Side-chain replacements in a minibinder against UPF0102 protein OZSIB_0600

The target is the bacterial UPF0102 protein OZSIB_0600.

Target sequence: MTKTRQSLGRRGEELAAALLEGKGMVILGRNVRTRYGELDLVARDGDTVVFVEVRSRTQTAHGDPLETVSRAKQGRVTRMARWYLAAHHLPADTYCRFDVVGVVFAPGCPPQVTHVVNAFWA

Starting binder: QLTPAEALEKYGFDALIAVPAPDSDEGGDDDDRRFIVFAYDAKTDTYSAWPDVPKREAAEAIPLFNRLRQ

Predicted starting complex, target first:
């Protein structure tokens, strides 16, 4: 394992959190551990609780950071969302949304950030 | 690498966001605050980010952006 991969993830999460805050969302949690996995960011957009996956890569890495979320991943995120609402004493019918933030780093260029609202529950 | 203001003049953007950087070590002087600036391109649905912008440069970019959009 390399320091580059861990540092990239932290840089991407910092940019994602800042962008979401700049859009008027409130960050409720970062790297929230659940029995079903880890949530990268949890935010609030008005009355909606937003679960955010952050995908970071360099331009030399293969793959699309905005690649469609698999059905298995969707199932895990849904279970994590239900756990989060219960753990924080929020109503089970609280409106929830899943977003993806992709971050691409390239030398000599500003990082490129994409925010996909409602990546699979819409 | 272009500053936010230089990029705004050279390229068109559809929205601008400036957010204080999260790690300011309370130097006690507000002029030392750093900002993260995002510039949005609707054609690509992508933000360009400048993660470490002095307050003065961030403050220049917002009025320039507003003028270019008139």
């Amino acid at each position: 394992m390399t320091k580059t991969r861990q540092s990239l993830g932290r840089r991407g999460e910092e940019l994602a959190a800042a962008l979401l805050e700049g859009k008027g969302m409130v960050i409720l949690g970062r790297n929230v551990r659940t029995r079903y996995g880890e949530l990268d960011l949890v935010a609030r957009d008005g009355d909606t609780v937003v679960f955010v996956e952050v995908r970071s890569r360099t331009q030399t890495a293969h793959g699309d950071p905005l690649e469609t979320v698999s059905r298995a991943k969707q199932g895990r995120v849904t279970r994590m969302a239900r756990w989060y609402l219960a753990a924080h004493h929020l109503p089970a019918d609280t409106y929830c949304r899943f977003d993806v933030v992709g971050v691409v780093f390239a030398p000599g260029c500003p990082p490129q950030v994409t925010h996909v609202v409602n990546a699979f529950w819409a | 690498q272009l500053t936010p203001a230089e990029a705004l003049e050279k390229y068109g953007f559809d929205a601008l966001i400036a957010v204080p950087a999260p790690d300011s070590d309370e130097g006690g002087d507000d002029d030392d605050r750093r900002f993260i600036v995002f510039a949005y391109d609707a054609k690509t649905d992508t933000y360009s980010a400048w993660p470490d912008v002095p307050k003065r440069e961030a403050a220049e970019a917002i009025p320039l952006f507003n003028r270019l959009r008139q």

Every structure here, and the effect of every sequence change, is inferred by computation rather than measured.

The first step changes the binder's A to I at position 7, P to S at 22 and I to K at 62. None of the old residues touches the target steadily. The result is a loss of predicted affinity, so the starting design remains the incumbent. The new residues make no steady contact either, leaving the loss unexplained.

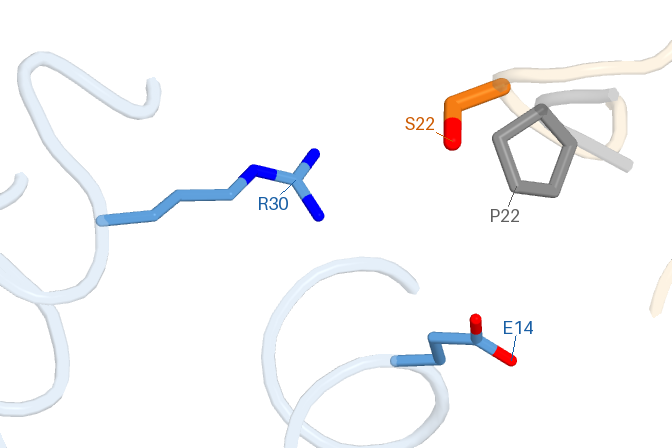
P to S at position 22 with target E14 and R30, the old side chain gray, the new one orange and target residues blue. Throughout, dashed lines are the polar contacts of just the one model drawn; some don't hold up in repeat predictions, and the text doesn't count them.

Next come I to V at position 36, F to L at 38 and Y to L at 47. On the binder's second strand, I36 grazes target L15 and A18, while F38 rests on both and on L19. Y47, on the third strand, lies against target L19 and K23 and shares a backbone hydrogen bond with V113. Introducing these replacements sharply lowers predicted affinity. The variant cannot be placed reliably; perhaps leucines cover the target's helix less well than aromatic rings.

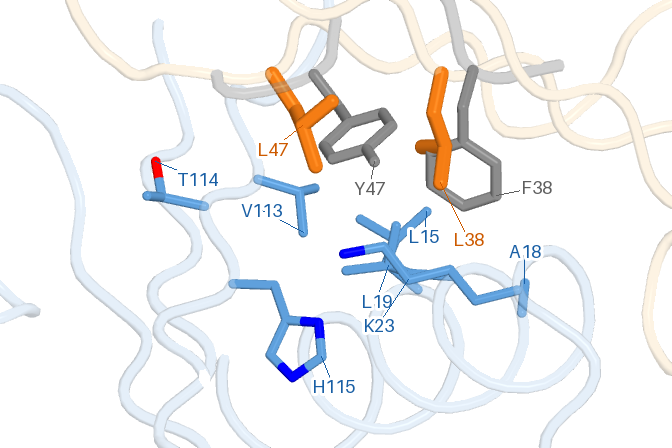
Y to L at position 47 and F to L at 38, with target L15, A18, L19 and K23.

The third step pairs F to H at position 38 with S to D at 48, where serine touches target P110 and hydrogen-bonds to Q112. Compared with the incumbent, this produces far looser predicted binding. No convincing complex forms, and either a polar ring among leucines or the new charge could be responsible.

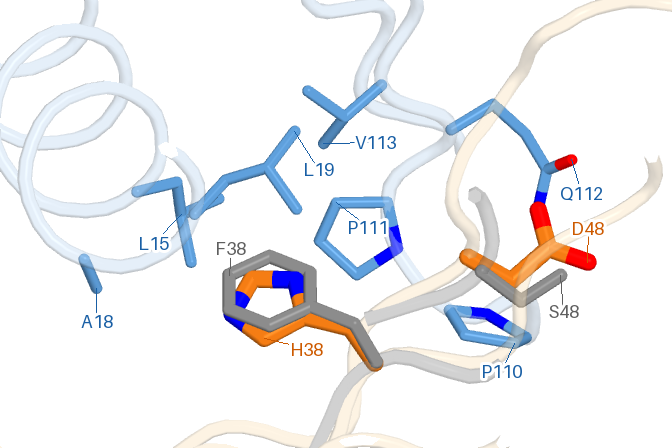
F to H at position 38 and S to D at 48, overlaid on the earlier pose, with target L15, L19, P110 and Q112.

Now the replacements are I to T at position 17, I to P at 36, F to L at 38 and Y to R at 47. All four originals face the target's helix, with I17, on the first strand, over target G22. The variant shows much poorer predicted binding. Its placement is uncertain, but it sheds nonpolar surface, and proline may disrupt the second strand.

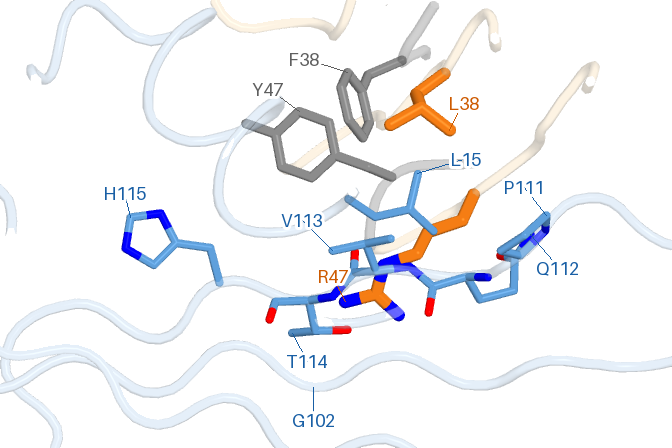
Y to R at position 47 and F to L at 38, overlaid on the earlier pose, with target L15, Q112 and V113.

The fifth step makes I to A at position 17, V to I at 19 and D to A at 23. Binder I17 and V19 sit on target G22 and A18 respectively; D23 has no steady partner. The variant is expected to bind less strongly. Binder A17 loses contact, while I19 spans target A18 and G22, and binder I36 and A49 settle against L15. These gains may not replace a large side chain at 17 covering the exposed glycine.

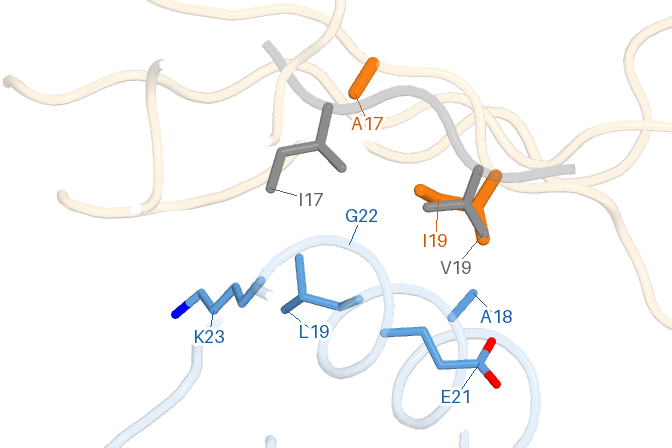
V to I at position 19 and I to A at 17, with target A18 and G22.

Then come P to F at position 22, Y to R at 47 and W to F at 50. Binder P22 lies clear of the target, Y47 covers target L19 and K23, and W50 leans on P110. The predicted loss of affinity is large. No dependable arrangement emerges; an arginine near target K23 is one plausible cause.

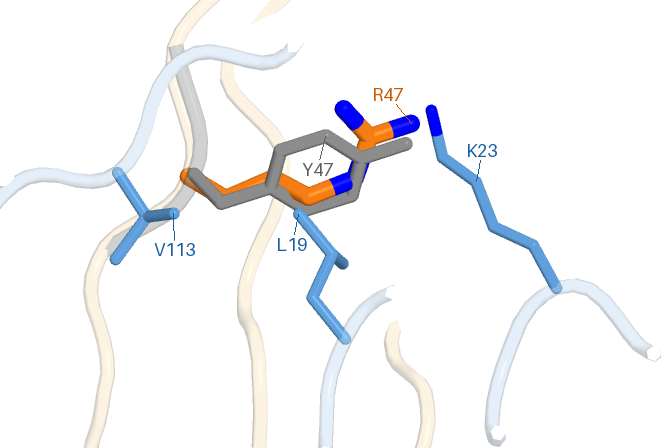
Y to R at position 47, with target L19, K23 and V113.

The seventh step tries I to K at position 17, I to T at 36 and Y to H at 47, all residues that meet the target's helix. Introducing them lowers predicted affinity. Binder K17 still covers target G22, T36 meets A18, and H47 keeps L19 and the V113 backbone bond but loses K23. A smaller ring seems to do only part of tyrosine's job.

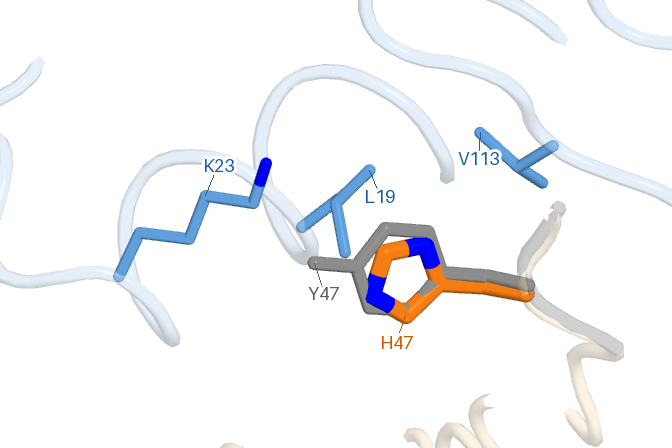
Y to H at position 47, with target L19, K23 and V113.

Next are Q to M at position 1, F to R at 38, Y to R at 47 and P to D at 51. Beyond the two aromatic contacts, binder Q1 brushes the target's G108–P110 loop and P51 brushes L15. Against the incumbent, these produce far looser modelled binding. The binder has no well-defined position, plausibly because burying arginines against leucines is costly.

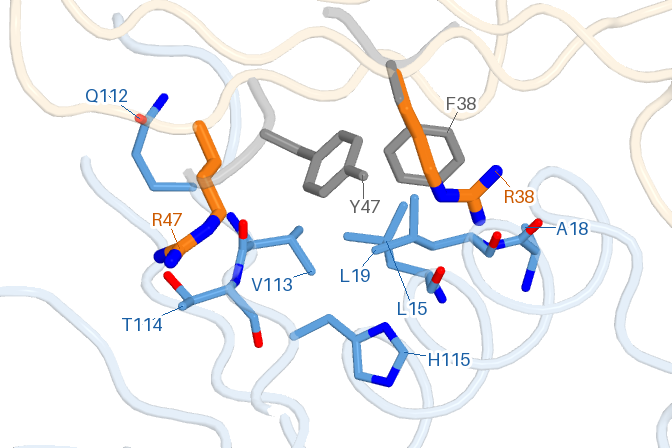
Y to R at position 47 and F to R at 38, overlaid on the earlier pose, with target L15, A18, L19 and V113.

The ninth step combines P to K at position 22, in a loop without steady contacts, with F to W at 38, over target L15, A18 and L19. This variant shows poorer predicted binding. Binder W38 keeps those partners and adds V113, but V19 loses its packing on target A18, and K22 approaches target R30. Crowding by the larger ring or charge repulsion could explain it.

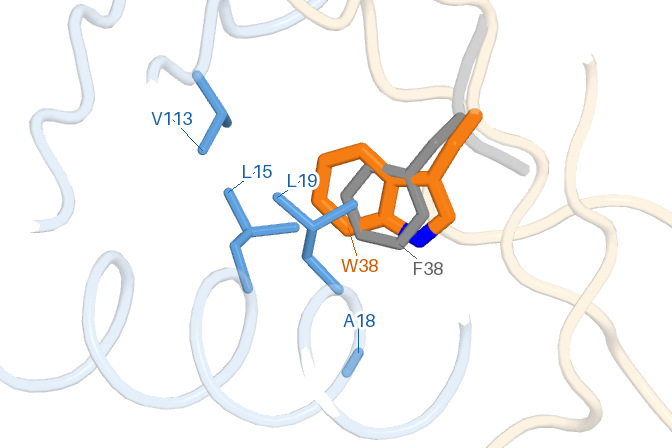
F to W at position 38, with target L15, A18, L19 and V113.

Now come Q to M at position 1, S to N at 24, I to V at 36 and R to S at 69. Binder Q1 and I36 only skim the target, and the others have no steady contact. The variant is predicted to bind more strongly and becomes the incumbent. Binder M1 nestles against target G108, C109 and P110, and V36 against A18, as V19 eases away. Closer nonpolar packing may help, though no single replacement can take the credit.

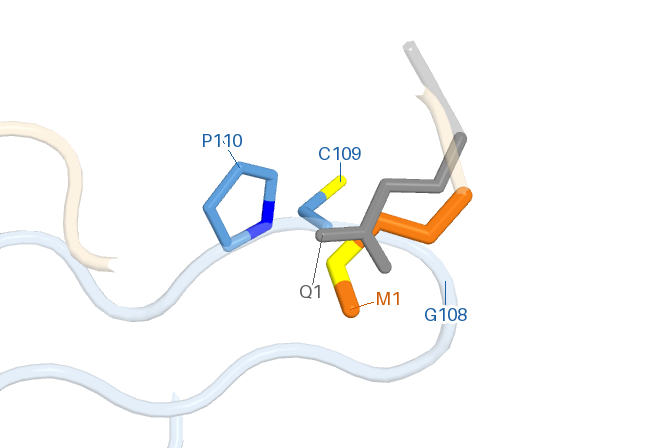
Q to M at position 1, with target G108, C109 and P110.

On this background come V to A at position 36, Y to H at 47 and A to L at 49. Binder V36 covers target A18, Y47 now also hydrogen-bonds to K23, and A49 touches L15 while its backbone bonds to P111. Introducing the three greatly lowers predicted affinity. No trustworthy complex results; leucine may be too bulky at 49, while the other two give up surface.

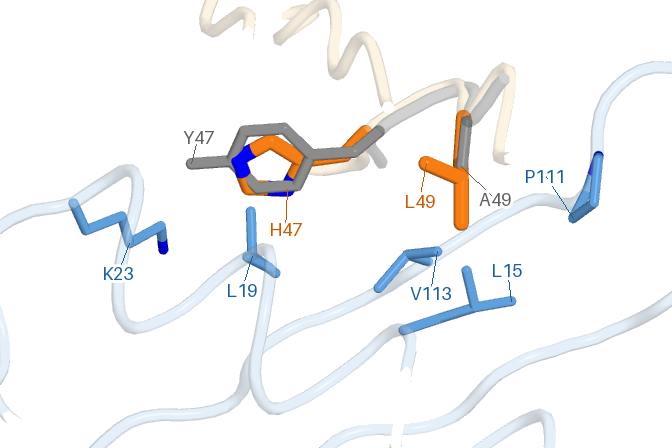
Y to H at position 47 and A to L at 49, with target L15, L19, K23 and P111.

The twelfth step makes N to S at position 24, F to K at 38 and D to E at 45. Binder N24 has no steady partner, F38 covers the target's leucines, and D45 grazes T114. Relative to the incumbent, predicted binding is far looser. The binder cannot be positioned reliably, which again suggests that this nonpolar patch disfavors charge.

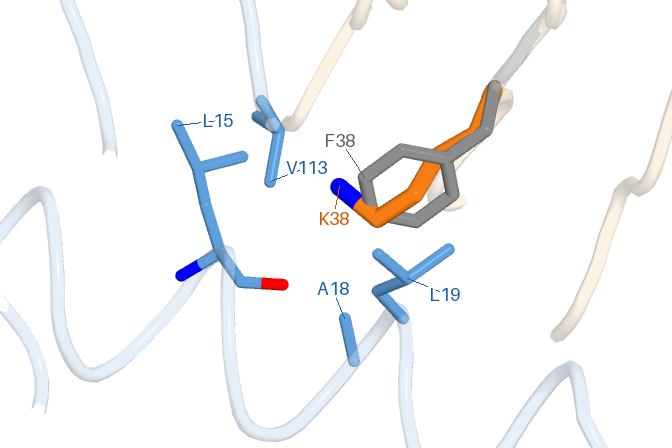
F to K at position 38, overlaid on the earlier pose, with target L15, A18 and L19.

Next are I to V at position 17, D to E at 45, Y to F at 47 and A to G at 49, whose target partners include G22, T114, K23 and L15 respectively. The variant shows much poorer predicted binding. Both backbone bonds survive and binder E45 still grazes target T114, but F47 lacks the hydroxyl that bonded to K23, G49 loses L15, and V17 hardly reaches G22. Small losses apparently add up, and glycine may also loosen the strand.

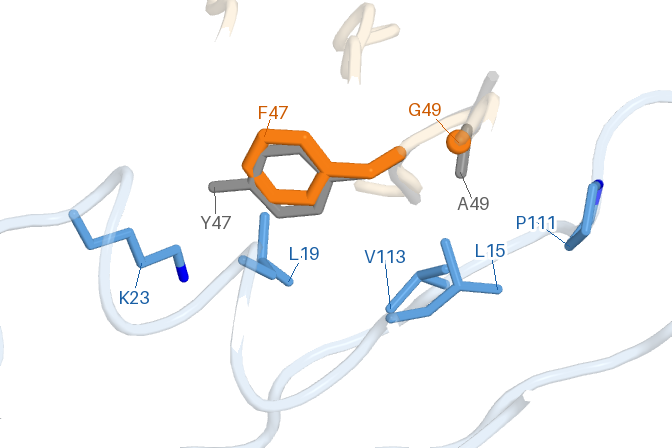
Y to F at position 47 and A to G at 49, with target L15, K23, P111 and V113.

The fourteenth step brings V to A at position 19, T to E at 46, Y to A at 47 and P to V at 51. Binder V19 and P51 skim the target's helix, T46 meets Q112, and Y47 spans L19, K23 and V113. The variant is expected to bind far less strongly. Its contacts are uncertain, but losing the tyrosine ring probably contributes.

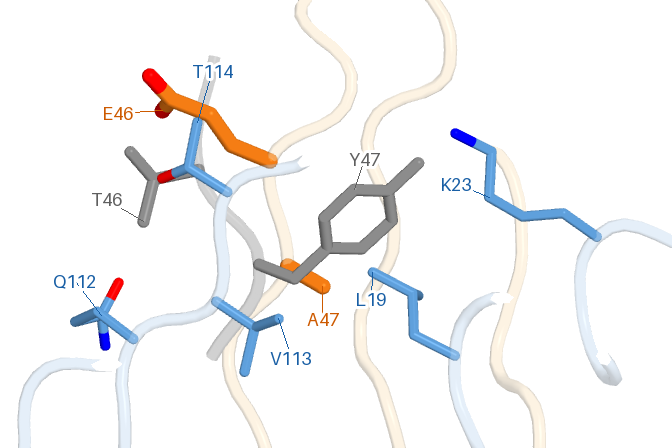
Y to A at position 47 and T to E at 46, with target L19, K23, Q112 and V113.

Then come T to S at position 3 and G to H at 12, loop sites without steady target contact. Predicted affinity gains, and both are carried forward. Neither new residue engages the target, so the contacts offer no explanation.

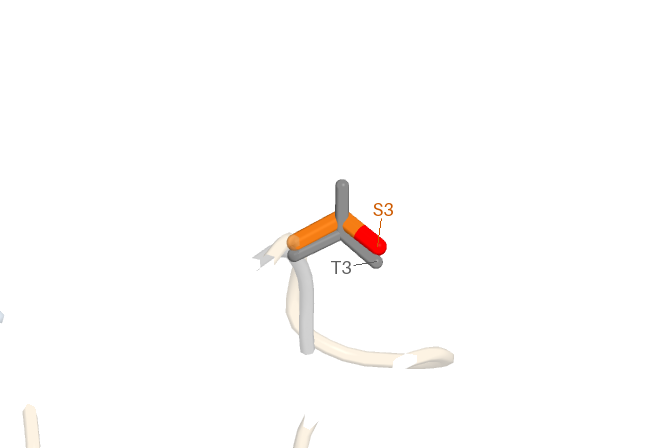
T to S at position 3, with no target residue close enough to draw.

The sixteenth step makes G to I at position 28 in a loop, F to Y at 35 in the second strand and P to A at 63 in the second helix. None has a steady target partner. Introducing them raises predicted affinity, and they are kept. The new residues also lack steady contacts; an effect on the binder's own fold is possible but unproven.

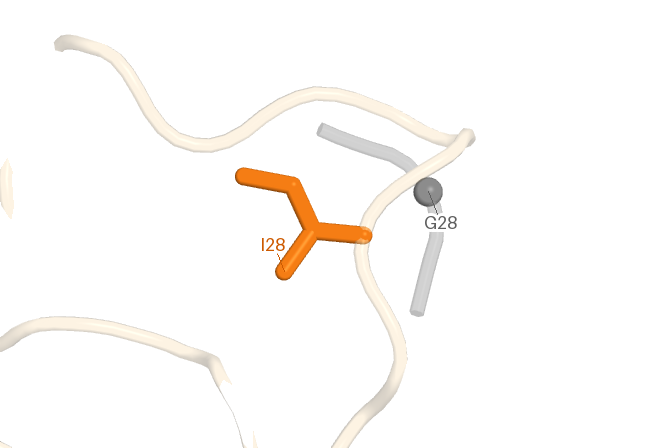
G to I at position 28, with no target residue close enough to draw.

This design, carrying the replacements from steps ten, fifteen and sixteen, is the best overall, with a confidently modelled interface and far better predicted binding than the start.

Final binder: MLSPAEALEKYHFDALIAVPAPDNDEGIDDDDRRYVVFAYDAKTDTYSAWPDVPKREAAEAIALFNRLSQ

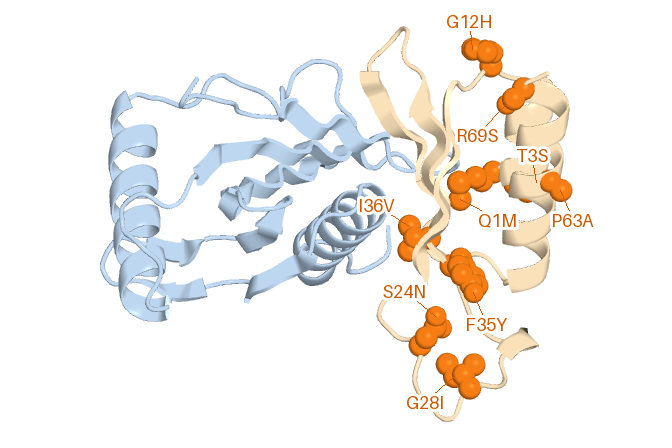
The final complex, target pale blue and binder pale orange, with side chains that differ from the start as orange spheres.

The predictions favor a binder whose third strand pairs with the target's backbone, Y47 to V113 and A49 to P111, while its sheet covers the nonpolar face of the target's helix. That means phenylalanine at 38 over target A18 and L19, tyrosine at 47 with its ring on L19 and hydroxyl toward K23, a small alanine at 49 against L15, isoleucine at 17 over G22 and valine at 36 on A18. Alongside, binder M1 and W50 offer nonpolar surface around target P110, and the small polar T46 and S48 meet Q112.

The predictions argue against putting charge on the leucine patch, trimming several contacts together, or replacing binder F38 or Y47. Every variant altering either ring fares worse, although each carries other replacements too. Positions away from the interface also deserve attention, since they move predicted affinity in both directions.